# Shaping a minibinder against a DUF3368 domain-containing protein

The target is a DUF3368 domain-containing protein.

Target sequence: MGKIETAISNSGPLIHLSQIESFGLLGIIKNIYITKEVFDEVCSFSLPGSKEVKKSSNIKVKDLNYKAKDLSRLISDKYSLDLGEATSISLAKQEKINLFLTDDLSAKVVAKEFGLQVHGSIGIILRAFRVGVLKKQDVIRSVQNLHKKSSMFITADLISYVIKQIEKA

Starting binder: QLSFQEMIYYVDKYASPEDKEKLQKKMGGMSLFDFYKKIGVGDDDDDDSPYSNKELLQMMEDLRPELKKIIKKLQ

Here is the predicted structure of the unmutated complex.
């Protein structure tokens, strides 16, 4: 059960895991690359996660080259993704990084079309369980807190479904 | 503007039953919850899915303008 080597992250997981006091779960990933657009979104508005992003040694801002900037514009136009999402997918292709973290449903489906493996905040919590960082009870509490304490747009029905799947495991 | 999941969230919570029924009919009987569950929580390696990722993309693009119309009514 080793660390995941590198992932690209959108703003959602950074914000939502901070809101539930679980930003540290991102430590199961050795390196996290973010775009300047994602950094600015979280840090220029002092959103939840801003302090953690600035202080975390495993989070690095990476620049897009000219090709990746062009790709991000095509992605944004074609799939109606915001700039943070489009630049993040383009950065993944530029760096040849396979793992993408997002809580945005459109970005998830689009990123899979670009061959990326995609996980959200729930996926990080579940991975933390699989690698032994969290016990089952802590996982259930964390998923409940995503609904109760975070700005993540998720229905109560979906949270209940996820908890039922965790309880069966 | 609003993300896709924000539109689903607000439509699920606030749209009329009539508007929700119209969306479900356009989705071949699939509810917003089933679609949200399929995209949002589904296993990355779910080979039993009846839909390819390209089909999910197309469904999402077809839904987007309908969700926007409903959101506009709610404003």
């Amino acid at each position: 059960m080793g660390k995941i080597e590198t992932a690209i992250s959108n703003s959602g997981p950074l914000i939502h895991l901070s809101q539930i006091e679980s930003f540290g779960l991102l430590g199961i990933i050795k390196n996290i690359y973010i775009t300047k657009e994602v950094f600015d979104e979280v840090c220029s508005f002092s959103l939840p996660g801003s302090k953690e992003v600035k202080k975390s040694s495993n989070i690095k801002v990476k620049d897009l080259n000219y090709k990746a900037k062009d790709l991000s514009r095509l992605i944004s136009d074609k799939y109606s993704l915001d700039l943070g999402e489009a630049t993040s997918i383009s950065l993944a292709k530029q760096e040849k990084i396979n793992l993408f973290l997002t809580d945005d449903l459109s970005a998830k489906v689009v990123a899979k079309e670009f061959g990326l493996q995609v996980h959200g905040s729930i996926g990080i919590i579940l991975r933390a369980f699989r690698v032994g960082v969290l016990k089952k009870q802590d996982v259930i509490r964390s998923v409940q807190n995503l609904h109760k304490k975070s700005s993540m747009f998720i229905t109560a029905d979906l949270i209940s479904y996820v908890i039922k799947q965790i309880e069966k495991a | 503007q609003l993300s896709f999941q924000e539109m689903i969230y607000y439509v699920d919570k606030y749209a009329s039953p009539e508007d929700k029924e119209k969306l479900q009919k356009k989705m071949g009987g699939m509810s917003l919850f089933d679609f949200y569950k399929k995209i949002g929580v589904g296993d990355d390696d779910d080979d039993d899915s009846p839909y390819s990722n390209k089909e999910l993309l197309q469904m999402m693009e077809d839904l987007r303008p309908e969700l926007k119309k409903i959101i506009k009514k709610l404003q």

All structures and mutation effects here are computed predictions, not measurements.

## Helices 1 and 3 against target L105, F153 and L158

Should the binder's Y10F mutant be considered a downgrade from the starting design?

Result: No, it is predicted to be a lateral move, and Y10 stays. Binder Y10 rests against target F153, whereas phenylalanine, lacking the hydroxyl, finds no lasting partner. That contact appears dispensable.

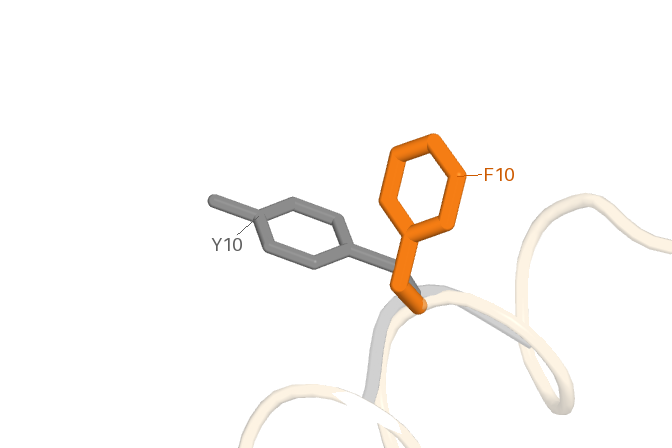
Y10F, with the old binder overlaid on the new pose; close-ups show old side chains in gray, new ones in orange and target residues in blue, though none is near enough here. The close-ups each come from a single predicted structure, whose polar contacts are dashed; only those that persist from model to model count as bonds in the text.

Suppose F4L is introduced. What happens to binding?

Result: It is predicted to improve greatly, making this the best design so far. In helix 1, binder F4 only grazes target L105 and S106, while leucine settles against L105. Its smaller, branched side chain probably fits this hydrophobic spot better than a flat ring.

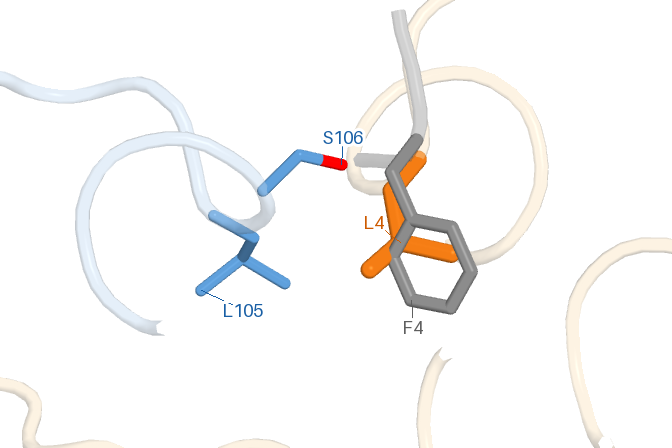
F4L beside target L105 and S106.

With L4 carried forward, does Y36I make the binder attach better?

Result: No, predicted binding is about as before, and Y36 stays. This helix 3 tyrosine touches target L105 and L158. Isoleucine reaches only L158, which seems to suffice.

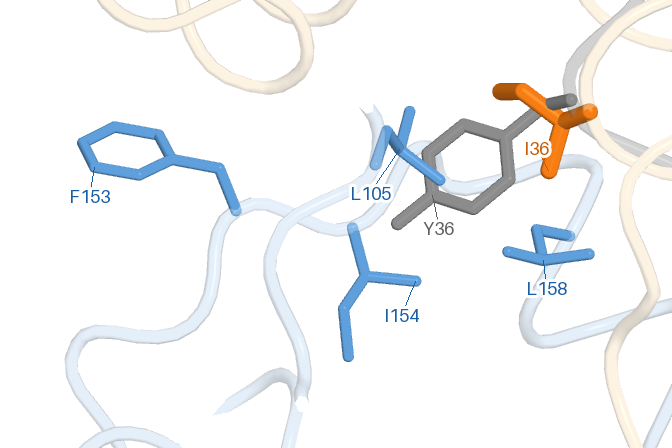
Y36I with target L105, F153, I154 and L158.

Is Q5H a downgrade from the best design so far?

Result: Yes, a large predicted downgrade. Binder Q5 hydrogen-bonds to target D104 and the backbone of L105. Histidine gives up both and bonds to the target's F153 backbone instead, suggesting that its rigid ring cannot reproduce the amide's geometry.

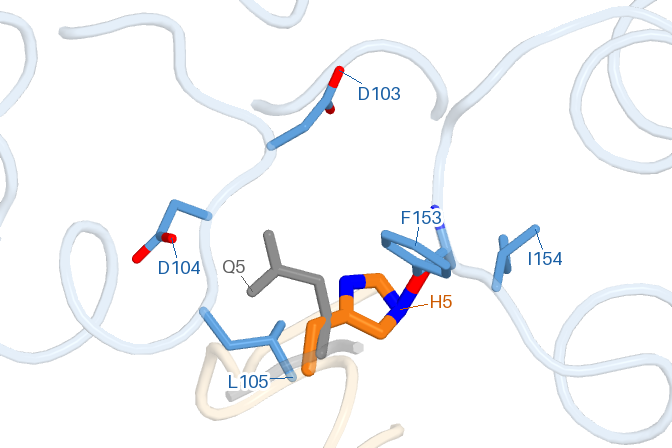
Q5H with target D104, L105 and F153.

What would Q5K do to binding?

Result: It would probably weaken greatly. Lysine cannot accept hydrogen bonds as glutamine does, which may matter at the target's L105 backbone, but the mutant has no reliable modelled placement in which to check this.

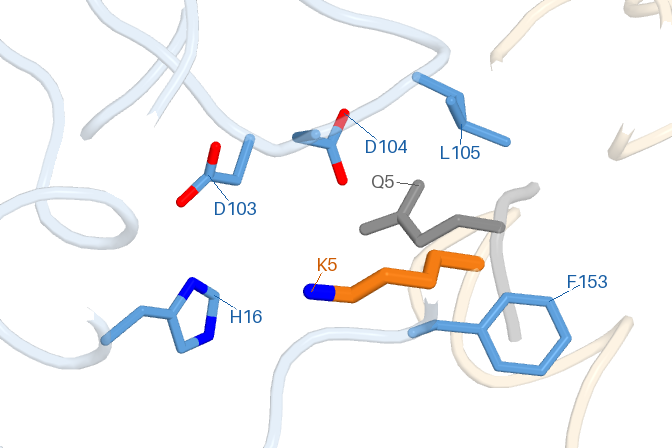
Q5K with target D103, D104, L105 and F153.

Does the binder hold on better after E6I?

Result: No, it is predicted to hold far less well. Both side chains lie against target F153, but binder L4 loses target L105 and binder Q5 loses target D104. A β-branched residue here may shift how helix 1 sits.

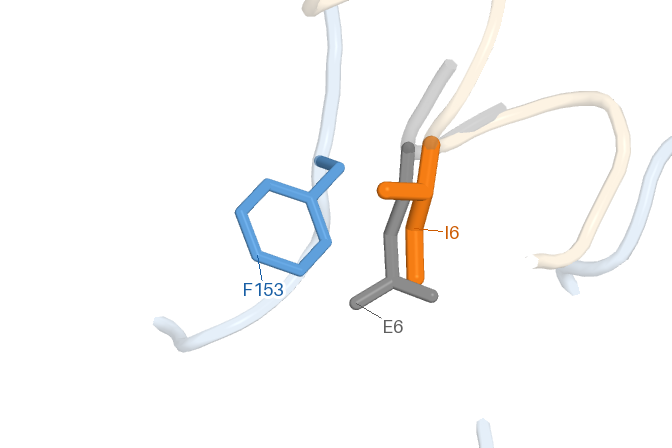
E6I beside target F153.

Should we count F33H as a step down?

Result: Yes, a large one in the prediction. From helix 3, binder F33 covers target D157, L158 and Y161, whereas histidine merely brushes D157. The smaller, more polar ring is probably a poor partner for the leucine and tyrosine.

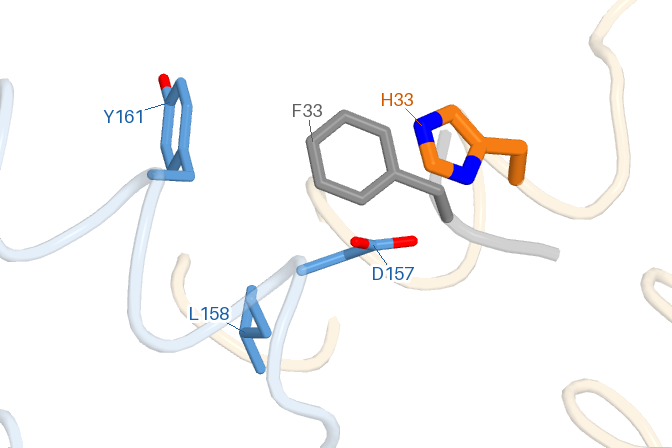
F33H with target D157, L158 and Y161.

Suppose the binder carries E6R. How does binding respond?

Result: It is expected to weaken sharply. Arginine keeps the contact with target F153, yet binder L4 leaves target L105 and binder Q5 loses its hydrogen bond to target D104. As with isoleucine, touching F153 is apparently not enough.

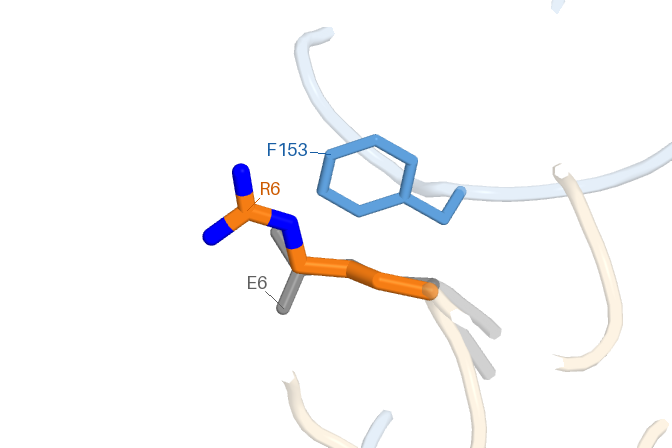
E6R beside target F153.

Can we expect tighter attachment from Y36N?

Result: No, predicted attachment is weaker. Where tyrosine leans on target L105 and L158, asparagine scarcely reaches T155 and L158. Since isoleucine is tolerated, hydrophobic bulk against L158 seems to matter more than an aromatic ring.

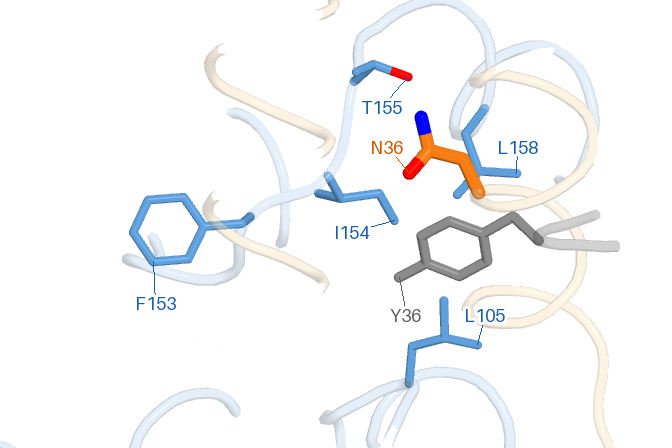
Y36N with target L105, T155 and L158.

Is E6F a downgrade?

Result: Yes, a severe predicted one, with no dependable binding arrangement to interpret. Branched, positive and aromatic replacements all fare badly, so glutamate's charge or shape may matter, although its contact with target F153 does not explain why.

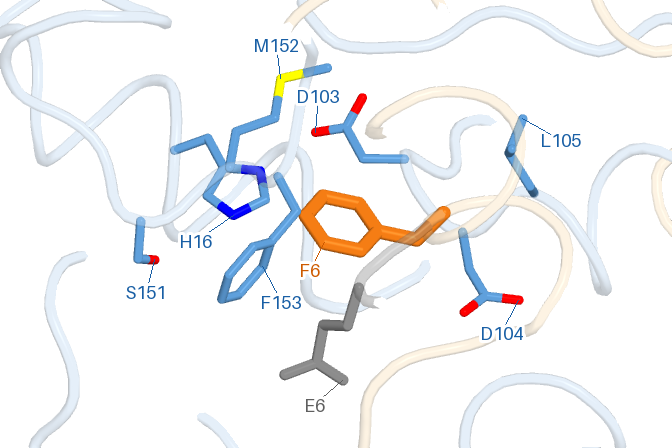
E6F overlaid on the earlier design's pose, with target D104, L105, M152 and F153.

## Around target K108, and positions beyond it

What happens to binding if we introduce G40D?

Result: Probably little changes, and G40 stays. Aspartate retains this helix 3 glycine's backbone hydrogen bond to target K108, adds a salt bridge to it, and touches target L105 and L158. Losses elsewhere, including binder L4 against target L105, may cancel the gain.

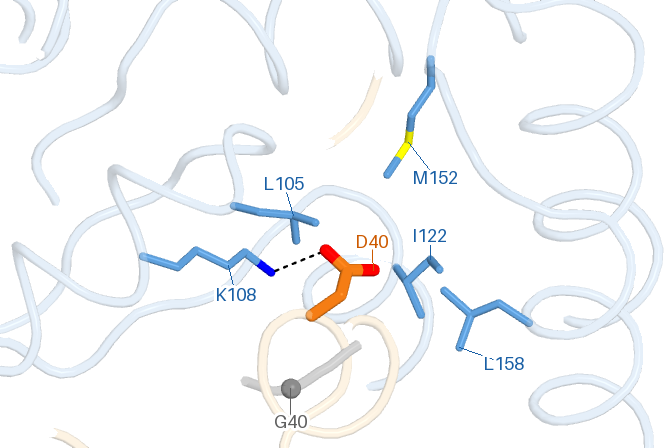
G40D with target L105, K108 and L158.

Does the binder attach better after I39V?

Result: Yes, it is predicted to, and F4L/I39V becomes the best design so far. Valine, one carbon smaller, still meets target L105, K108 and V109 and keeps the backbone hydrogen bond to target K112. It may fit more comfortably, but these unchanged contacts do not explain the gain.

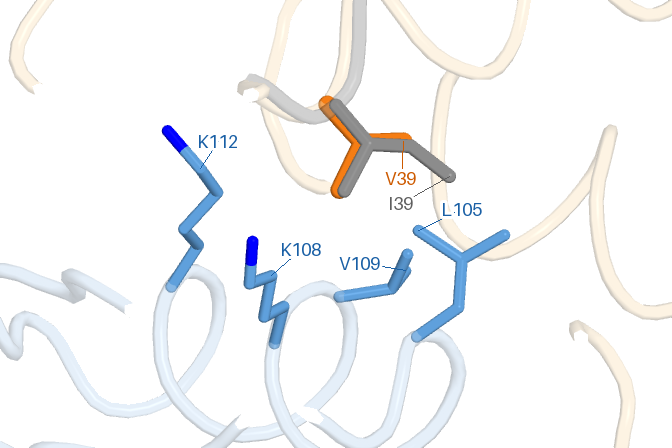
I39V with target L105, K108, V109 and K112.

Does M59F set this design back?

Result: No, the prediction is essentially level, and M59 stays. Neither methionine nor phenylalanine at this helix 4 position consistently touches the target, which may be why the ring is tolerated.

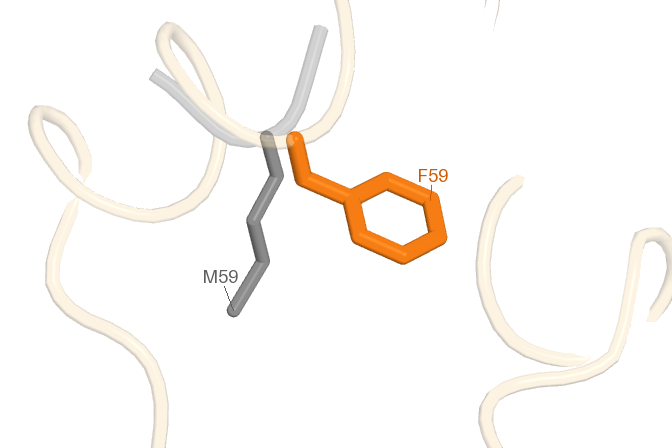
M59F, with no target residue near enough to draw.

Suppose S3H/L4F/Y10L are introduced together. What becomes of binding?

Result: It likely weakens. In the binder's opening loop, H3 hydrogen-bonds to target D104, which serine only skims. However, F4 loosens the contact with target L105, and L10 loses target F153. The earlier F4L gain makes its reversal a suspect, but this mutant cannot separate the effects.

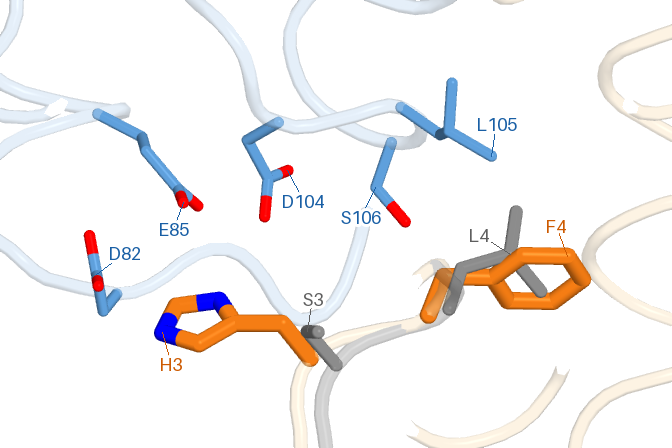
S3H/L4F with target D104, L105 and S106.

Does L23V give a firmer hold on the target?

Result: No, the modelled hold is weaker. Neither side chain at this helix 2 position keeps contact with the target, so the effect is presumably indirect. Valine is smaller and less suited to helices, and might disturb the binder's own fold.

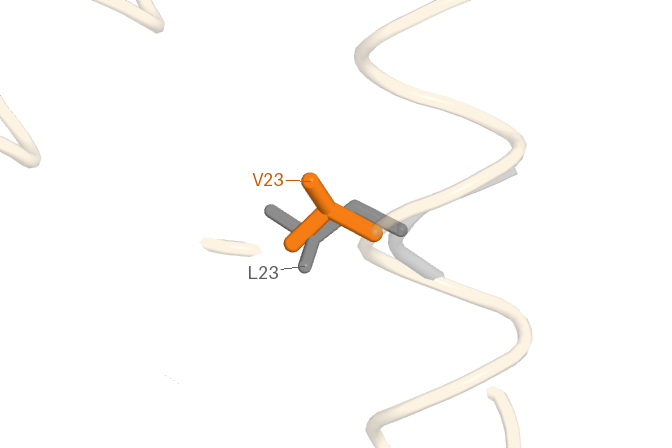
L23V, with no target residue near enough to draw.

## The end of helix 3, with helices 4 and 1

Is V39E/G40L/N53K a downgrade from the best design so far?

Result: Yes, a large predicted downgrade, with no trustworthy placement on the target. Beforehand, binder V39 meets target L105, K108 and V109, G40 bonds to target K108, and N53 meets target K112. Charge on a hydrophobic patch, added bulk or lysine repelling lysine could each be responsible.

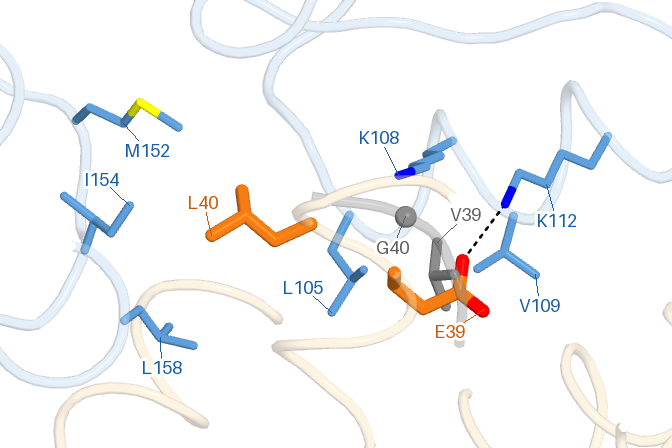
V39E/G40L with target L105, K108, V109 and K112.

What would Q5N/G40E/V41L do to binding?

Result: It would likely improve, and these mutations are kept. Binder N5 lacks glutamine's bond to target D104 but retains the one to the L105 backbone and adds another to the D103 backbone. Binder E40 keeps glycine's backbone bond, adds a salt bridge with target K108 and touches L105 and L158, despite the like charge of nearby D103. Binder L41 extends valine's contact with target V162 to I122, L158 and Y161, plausibly filling that hydrophobic patch better. No single mutation can be credited.

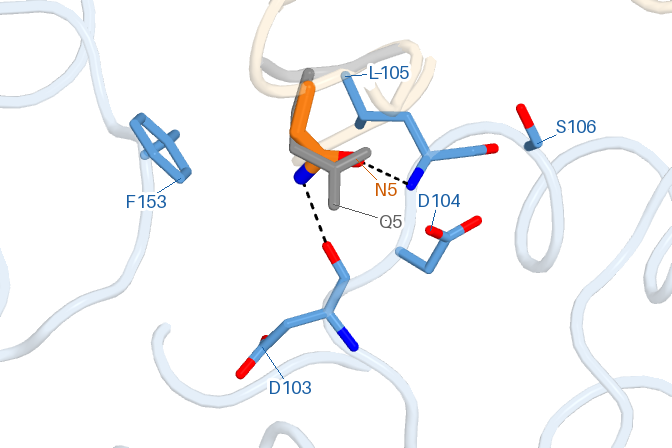
Q5N with target D103, D104, L105 and F153.

## What this target wants from a binder

The best design overall carries F4L/Q5N/I39V/G40E/V41L and is predicted to bind far better than the start.

Final binder: QLSLNEMIYYVDKYASPEDKEKLQKKMGGMSLFDFYKKVELGDDDDDDSPYSNKELLQMMEDLRPELKKIIKKLQ

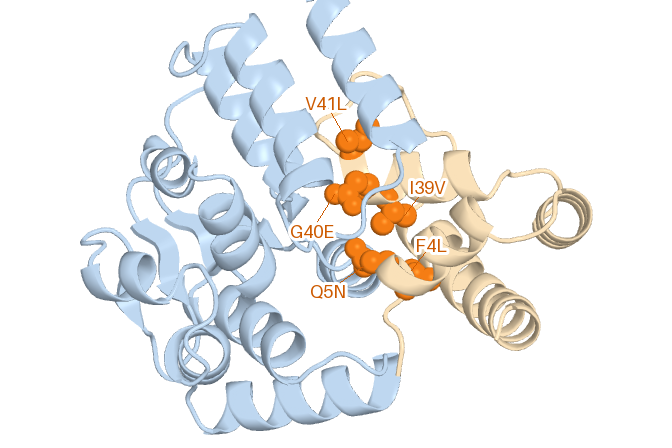
The final complex, with the target pale blue, the binder pale orange and side chains that differ from the start as orange spheres.

On binder helix 1, the predictions favor leucine at position 4 against target L105, an amide at 5 that bonds to the L105 backbone, and glutamate at 6 beside target F153.

On helix 3, they favor phenylalanine at 33 and a sizeable hydrophobic side chain at 36, both against target L158, with valine at 39 against target L105 and V109. Glutamate at 40 near target K108 and leucine at 41 near target I122 and V162 are supported only as a set with N5. A salt bridge from aspartate at 40 brings no clear gain alone.

The predictions argue against histidine or lysine at binder position 5, replacing E6, smaller polar residues at 33 or 36, and valine at 23, even though that position lies outside the interface.